User: The target is a RelE/ParE family toxin from a Betaproteobacteria bacterium: MTRRVILRERAQNDLRSAFEWYESQRRGLGEAFLAAVGERLESIAAFPNANPVIWREMRRAIVSRFPYLVFYIPKAERIDVLAVLHHARNPADWPSR
The starting minibinder has 67 residues: VDPERMSPIARRLYESPYYGVPYDDADASARDPEVNRLAAEFEEWLAEGRRLTGGSEEAFRAWLAAQ

Computed backbone of the complex, before any changes:
Amino acid sequence: MTRRVILRERAQNDLRSAFEWYESQRRGLGEAFLAAVGERLESIAAFPNANPVIWREMRRAIVSRFPYLVFYIPKAERIDVLAVLHHARNPADWPSR
Amino acid sequence: VDPERMSPIARRLYESPYYGVPYDDADASARDPEVNRLAAEFEEWLAEGRRLTGGSEEAFRAWLAAQ
């Protein structure tokens, strides 16, 4: 059984901003980004404690193929996603230019 | 949180069976004082990271990756 995932307002805004940026770079790239986020959120809901703790109850997961981190708090019956943030590993190189 | 006020991207994630992220009672998270407190502490933590990296977006992103 997977926990329900709640995207808090900041996380929703993060996703919108990232989607718009990726679509401005190449049509369809924002769709690929959302699919990768969705895959990660499904994994988080299934295995909420598999990702490293940053501090307190907050955990961080890496989005596959995209330089983004998901920050979340696992609760007994849900996952509260706080943010989806870009991290630098040379973002100009991902996924293509 | 009212689904009709949700961004199109977030709505797509919540409504898509492919992604497995169902819409839930939006108030559950917003009414949870522990999560609200942690969210506020998270924003302070981000602000600290921005101060430590001198306002450089690239340096801040690298700082995030290192945490």
What is the site like?

Expert: It spans a helical face of the target, including L15, F19 and L34, and strands bearing I6, F71, L82 and L85, with charged residues such as R4, R8 and K75 nearby. Every structure and binding verdict here comes from computation rather than experiment. Each trial mutates the incumbent, the best binder so far.

User: Is binding predicted to improve with F42N?

Expert: No, it is far worse. In the binder's second helix, F42 rests against target W55, M58, F71, L82 and A83. Asparagine yields no reliable pose, probably because a small polar group suits this hydrophobic pocket poorly. F42 stays.

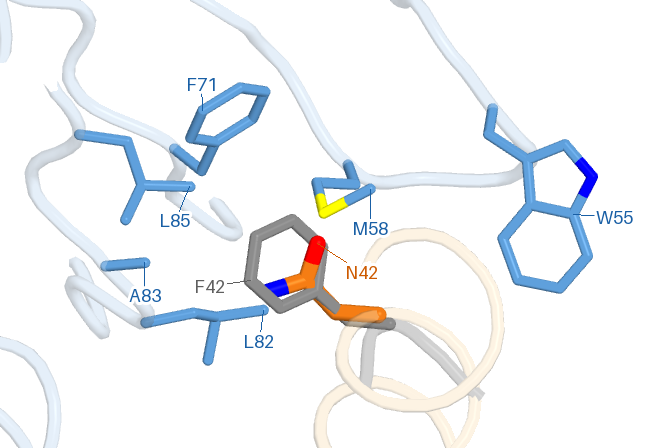
F42N beside target W55, M58, F71 and L82, with the old side chain gray, the new orange and target residues blue. These views use one predicted model apiece and draw its polar contacts as dashes; the discussion ignores those that don't recur across predictions.

User: Is P17I with A59E a neutral change?

Expert: No, it is predicted to be beneficial, and becomes the incumbent. In the first helix, P17 has no stable contact, whereas I17 meets target Q12, L15, R16 and L34 and hydrogen-bonds to R16 through backbone. Position 59 makes no lasting contact either way, so I17 is the likelier cause, though it isn't isolated.

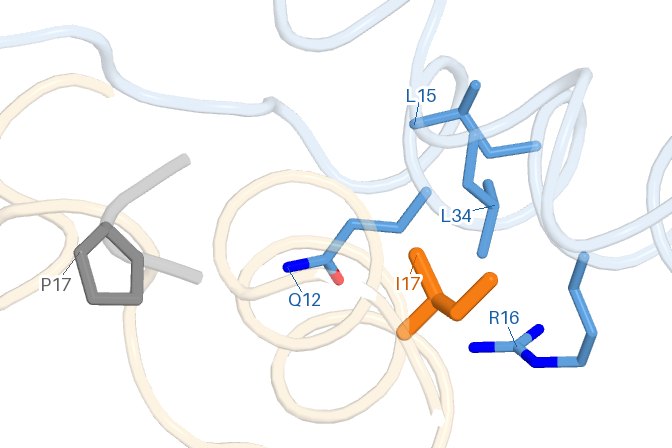
P17I, superimposed, near target Q12, L15, R16 and L34.

User: How would you classify L13H with L46I?

Expert: Detrimental in the prediction, so both are dropped. Binder L13 lies against target L34, V37 and L41, while histidine only grazes L7 and L15. I46 keeps leucine's contact with target L85, which suggests the loss comes from the more polar residue at 13.

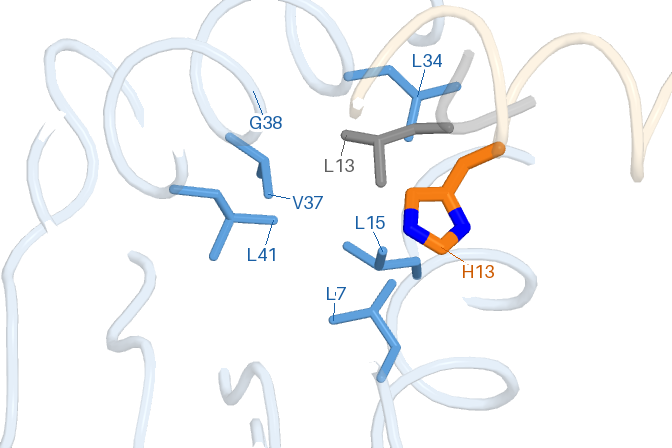
L13H among target L7, L15, L34, V37 and L41.

User: Should Y18E, N36D and R61Y together bind better?

Expert: No, predicted binding is about the same, and the incumbent stands. E18 gives up tyrosine's packing and hydrogen bond and puts a negative charge near target E20. D36 turns a hydrogen bond with target R8 into a salt bridge, perhaps compensating. Y61 touches the same target residues as arginine.

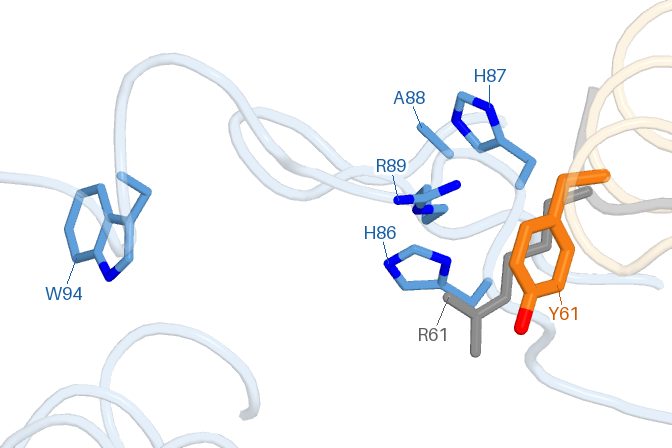
R61Y beside target H86, H87 and A88.

User: Is A28D neutral?

Expert: No, the prediction improves, and D28 joins the incumbent. Neither residue at this loop position holds a steady target contact, and a few contacts vanish elsewhere, so the contacts don't explain the gain.

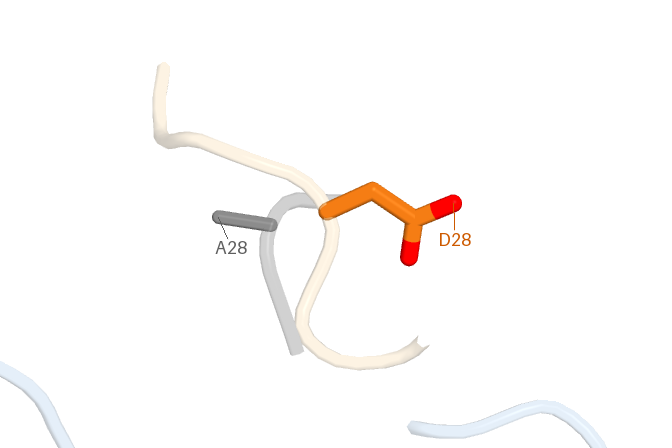
A28D, with no target residue close enough to draw.

User: Are I9R and E34D together enhancing, neutral or detrimental?

Expert: Neutral as modelled, so neither is kept. R9 retains isoleucine's first-helix contacts and adds a salt bridge with target E42. D34, like glutamate, pairs with target K75 while sitting near the like-charged E57. Binder S29 loses its hydrogen bonds to target R8 and D80, possibly offsetting the new bridge.

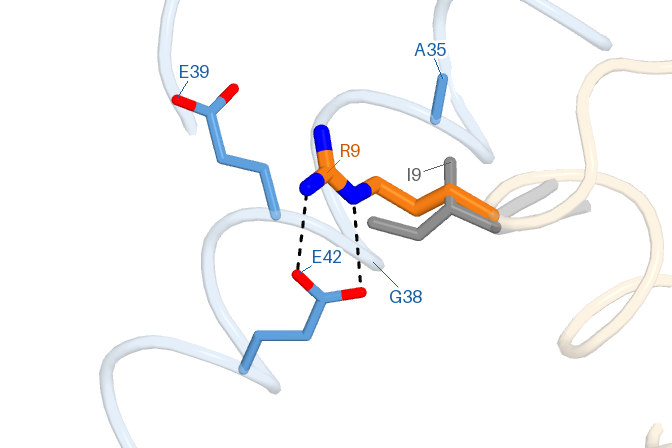
I9R beside target A35, G38, E39 and E42.

User: Does the binder do better with R5A and A10F?

Expert: No, predicted binding is far worse, and both are discarded. Binder R5 only brushes target E31, and alanine loses that. F10 meets target L34 and A35 just as alanine does, but binder V1 and M6 leave target F19. The ring may be too bulky there.

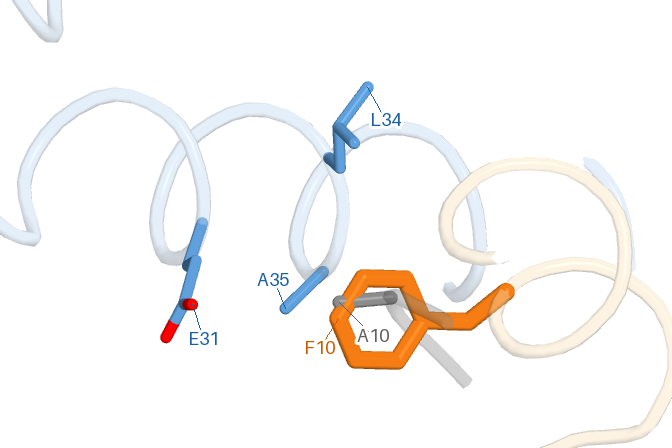
A10F against target E31, L34 and A35.

User: Is A26W a neutral swap?

Expert: No, it is predicted to be detrimental, so A26 stays. Alanine in this binder loop touches target I6; tryptophan lies against R8 and E9 instead. Contacts change as far away as the binder's N-terminus, suggesting that the large ring shifts the pose.

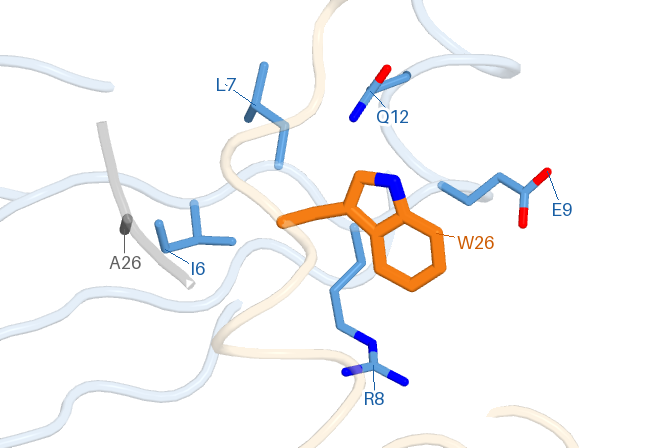
A26W, superimposed, near target I6, R8 and E9.

User: How do Y18Q, Y23I and N36R rate together?

Expert: Detrimental by prediction, and none is retained. Q18 keeps target F19 but loses R16 and the hydrogen bond to E20. Binder Y23 packs against target V5, L7 and L41, whereas I23 meets Q12. R36 loses the hydrogen bond to target R8, a like charge. Any of these could contribute.

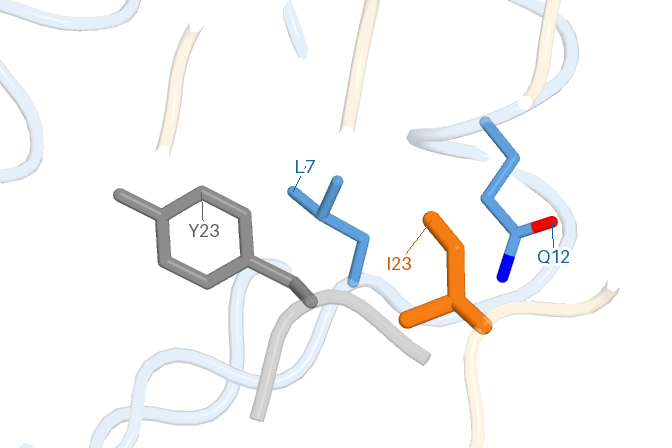
Y23I, superimposed, near target L7 and Q12.

User: Is binding expected to improve with Y19F, A26P and F42L?

Expert: Yes, and this becomes the incumbent. Binder position 19 has no persistent contact before or after. P26 trades target I6 for packing and a backbone hydrogen bond with R4, perhaps steadying the loop, while binder D27 takes up I6. L42 keeps target M58, F71 and L82, losing A83. The credit can't be divided.

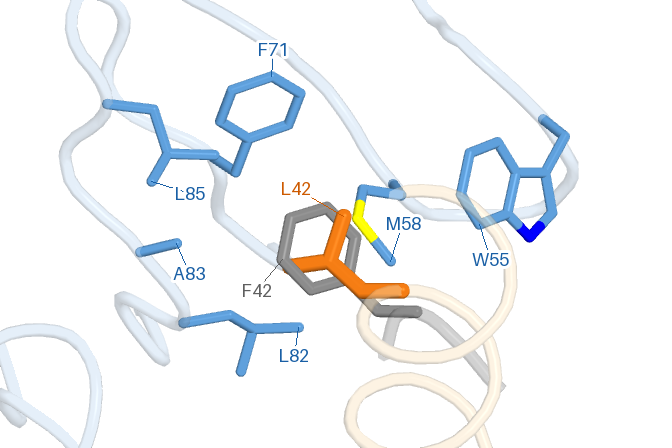
F42L beside target M58, F71, L82 and A83.

User: Is restoring two starting residues, with I17P and L42F, neutral?

Expert: No, it is heavily detrimental in the prediction, so I17 and L42 remain. Proline loses isoleucine's contacts with target Q12, L15 and R16, while F42 keeps the pocket and regains A83. That points toward position 17, although the mutations come together.

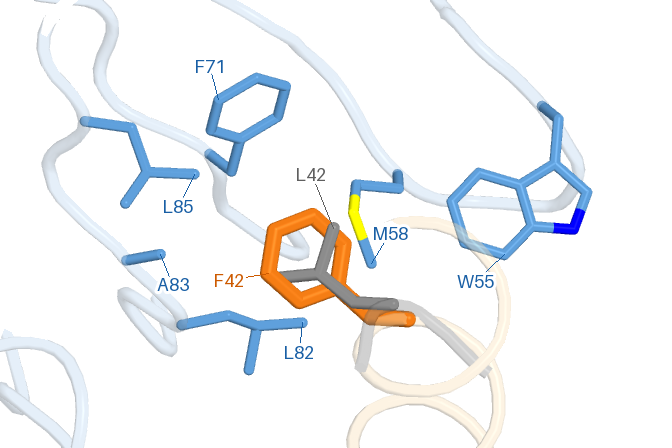
L42F beside target M58, F71, L82 and A83.

User: How would you class Y18W, E43W and W45F together?

Expert: Strongly detrimental as computed, and all are dropped. W18 still packs but lacks the hydrogen bond to target E20. In the second helix, W43 replaces a salt bridge to target R10 with packing, and the smaller F45 keeps target W55 but loses I54 and F71. These losses may add up.

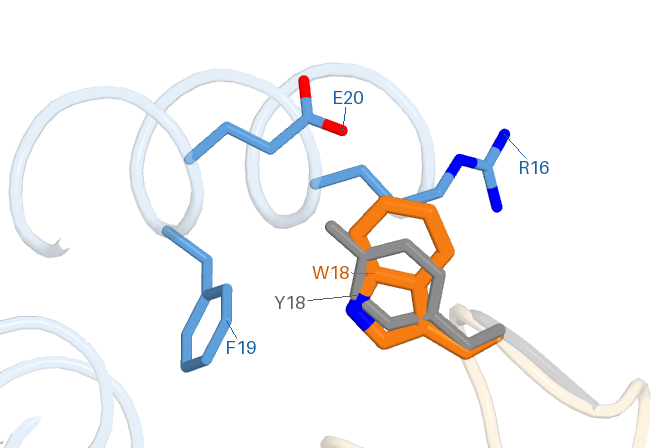
Y18W beside target R16, F19 and E20.

User: Do Y18R, D24N and S29V give better binding?

Expert: No, it is predicted to be worse, so the incumbent holds. R18 loses tyrosine's contacts and merely skims target E31. N24 leaves target R4 and hydrogen-bonds to the backbone of L7 instead of V5. V29, lacking a hydroxyl, loses serine's contacts with target I6, R8 and D80. The loop seems to slip along the strand.

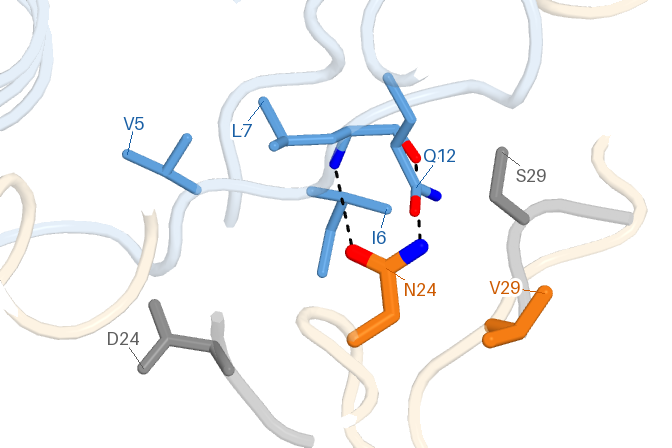
D24N and S29V, superimposed, near target V5, I6 and L7.

User: Is Y23V neutral?

Expert: No, predicted binding falls sharply, so Y23 stays. Tyrosine spans target V5, L7 and L41, while valine scarcely reaches V5. Binder P26 and D27 also lose target R4 and I6. The ring probably anchors the loop, which fits isoleucine also missing this patch.

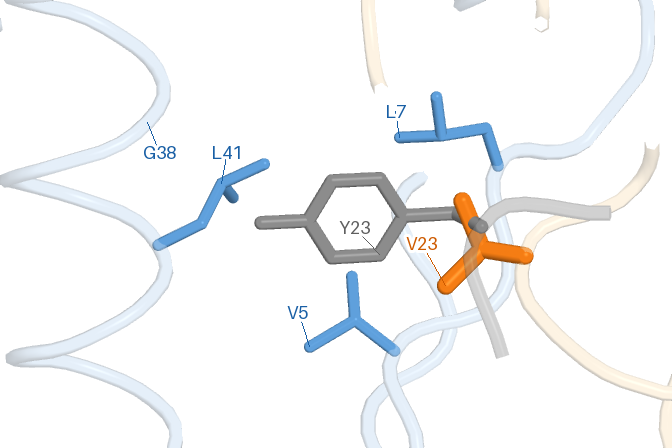
Y23V near target V5, L7 and L41.

User: What is the verdict on D24K with R37E?

Expert: Strongly detrimental in the model, and neither is kept. K24 loses aspartate's contact with target R4 and its hydrogen bond to the V5 backbone, plausibly because R4 repels it. Binder position 37, previously unengaged, gains a salt bridge with target R56, but the pair still loses.

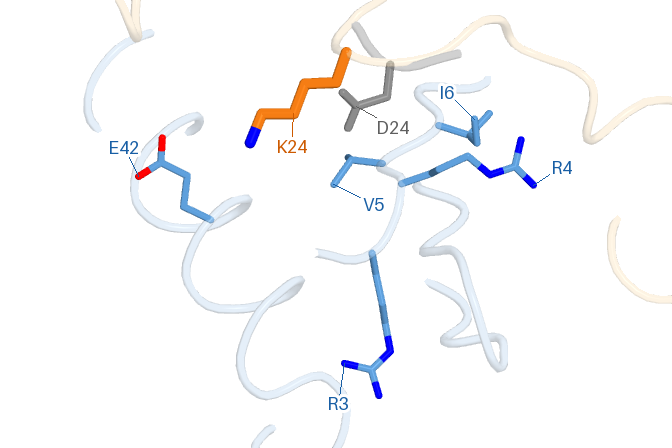
D24K near target R3, R4 and V5.

User: Is binding better with S16G, D27F and A39G?

Expert: No, the prediction is worse, so the incumbent stays. G16 loses serine's faint contacts with target L7 and Q12, F27 moves from target I6 to R78, and G39 hardly reaches target L82, which alanine packs against. Both glycines may also loosen their helices.

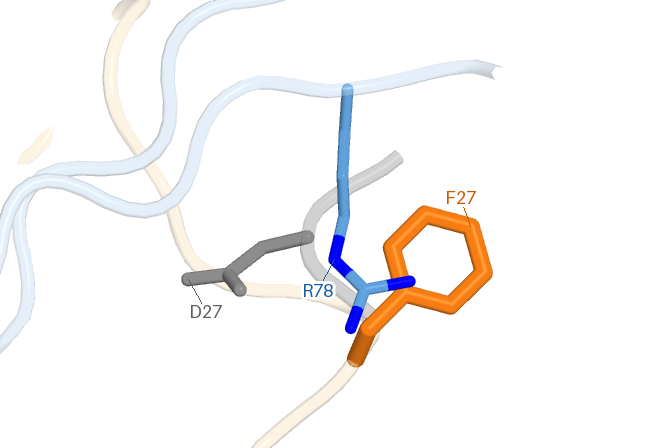
D27F, superimposed, near target R78.

User: Which design is best overall?

Expert: The one carrying P17I, Y19F, A26P, A28D, F42L and A59E: VDPERMSPIARRLYESIYFGVPYDDPDDSARDPEVNRLAAELEEWLAEGRRLTGGSEEEFRAWLAAQ
It is predicted to bind far better than the start, with a confidently modelled interface. Here binder D28 forms salt bridges with target R4 and R78.

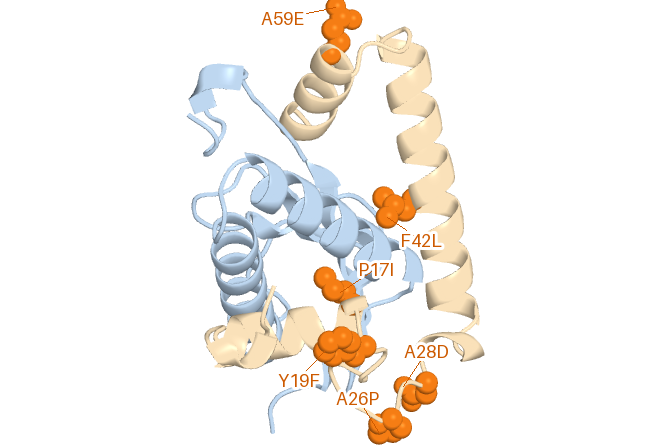
The final complex, target pale blue and binder pale orange, with mutated side chains as orange spheres.

User: What does this target want from a binder?

Expert: The predictions favor hydrophobic packing in three places. The first helix offers L13 and I17 to the target's helical face, with a small residue at 10. The loop sets aromatic Y23 against target V5, L7 and L41. The second helix puts leucine or phenylalanine at 42 and tryptophan at 45 around target F71. Polar binder residues complete the fit: D24 and D28 near target R4, S29 at R8 and D80, and E43 at R10.

The predictions argue against asparagine at 42, valine at 23 and tryptophan at 26. Less certainly, since they come with other mutations, avoid histidine at 13, proline at 17, bulk at 10 and lysine at 24. An extra salt bridge is no guarantee of better predicted binding.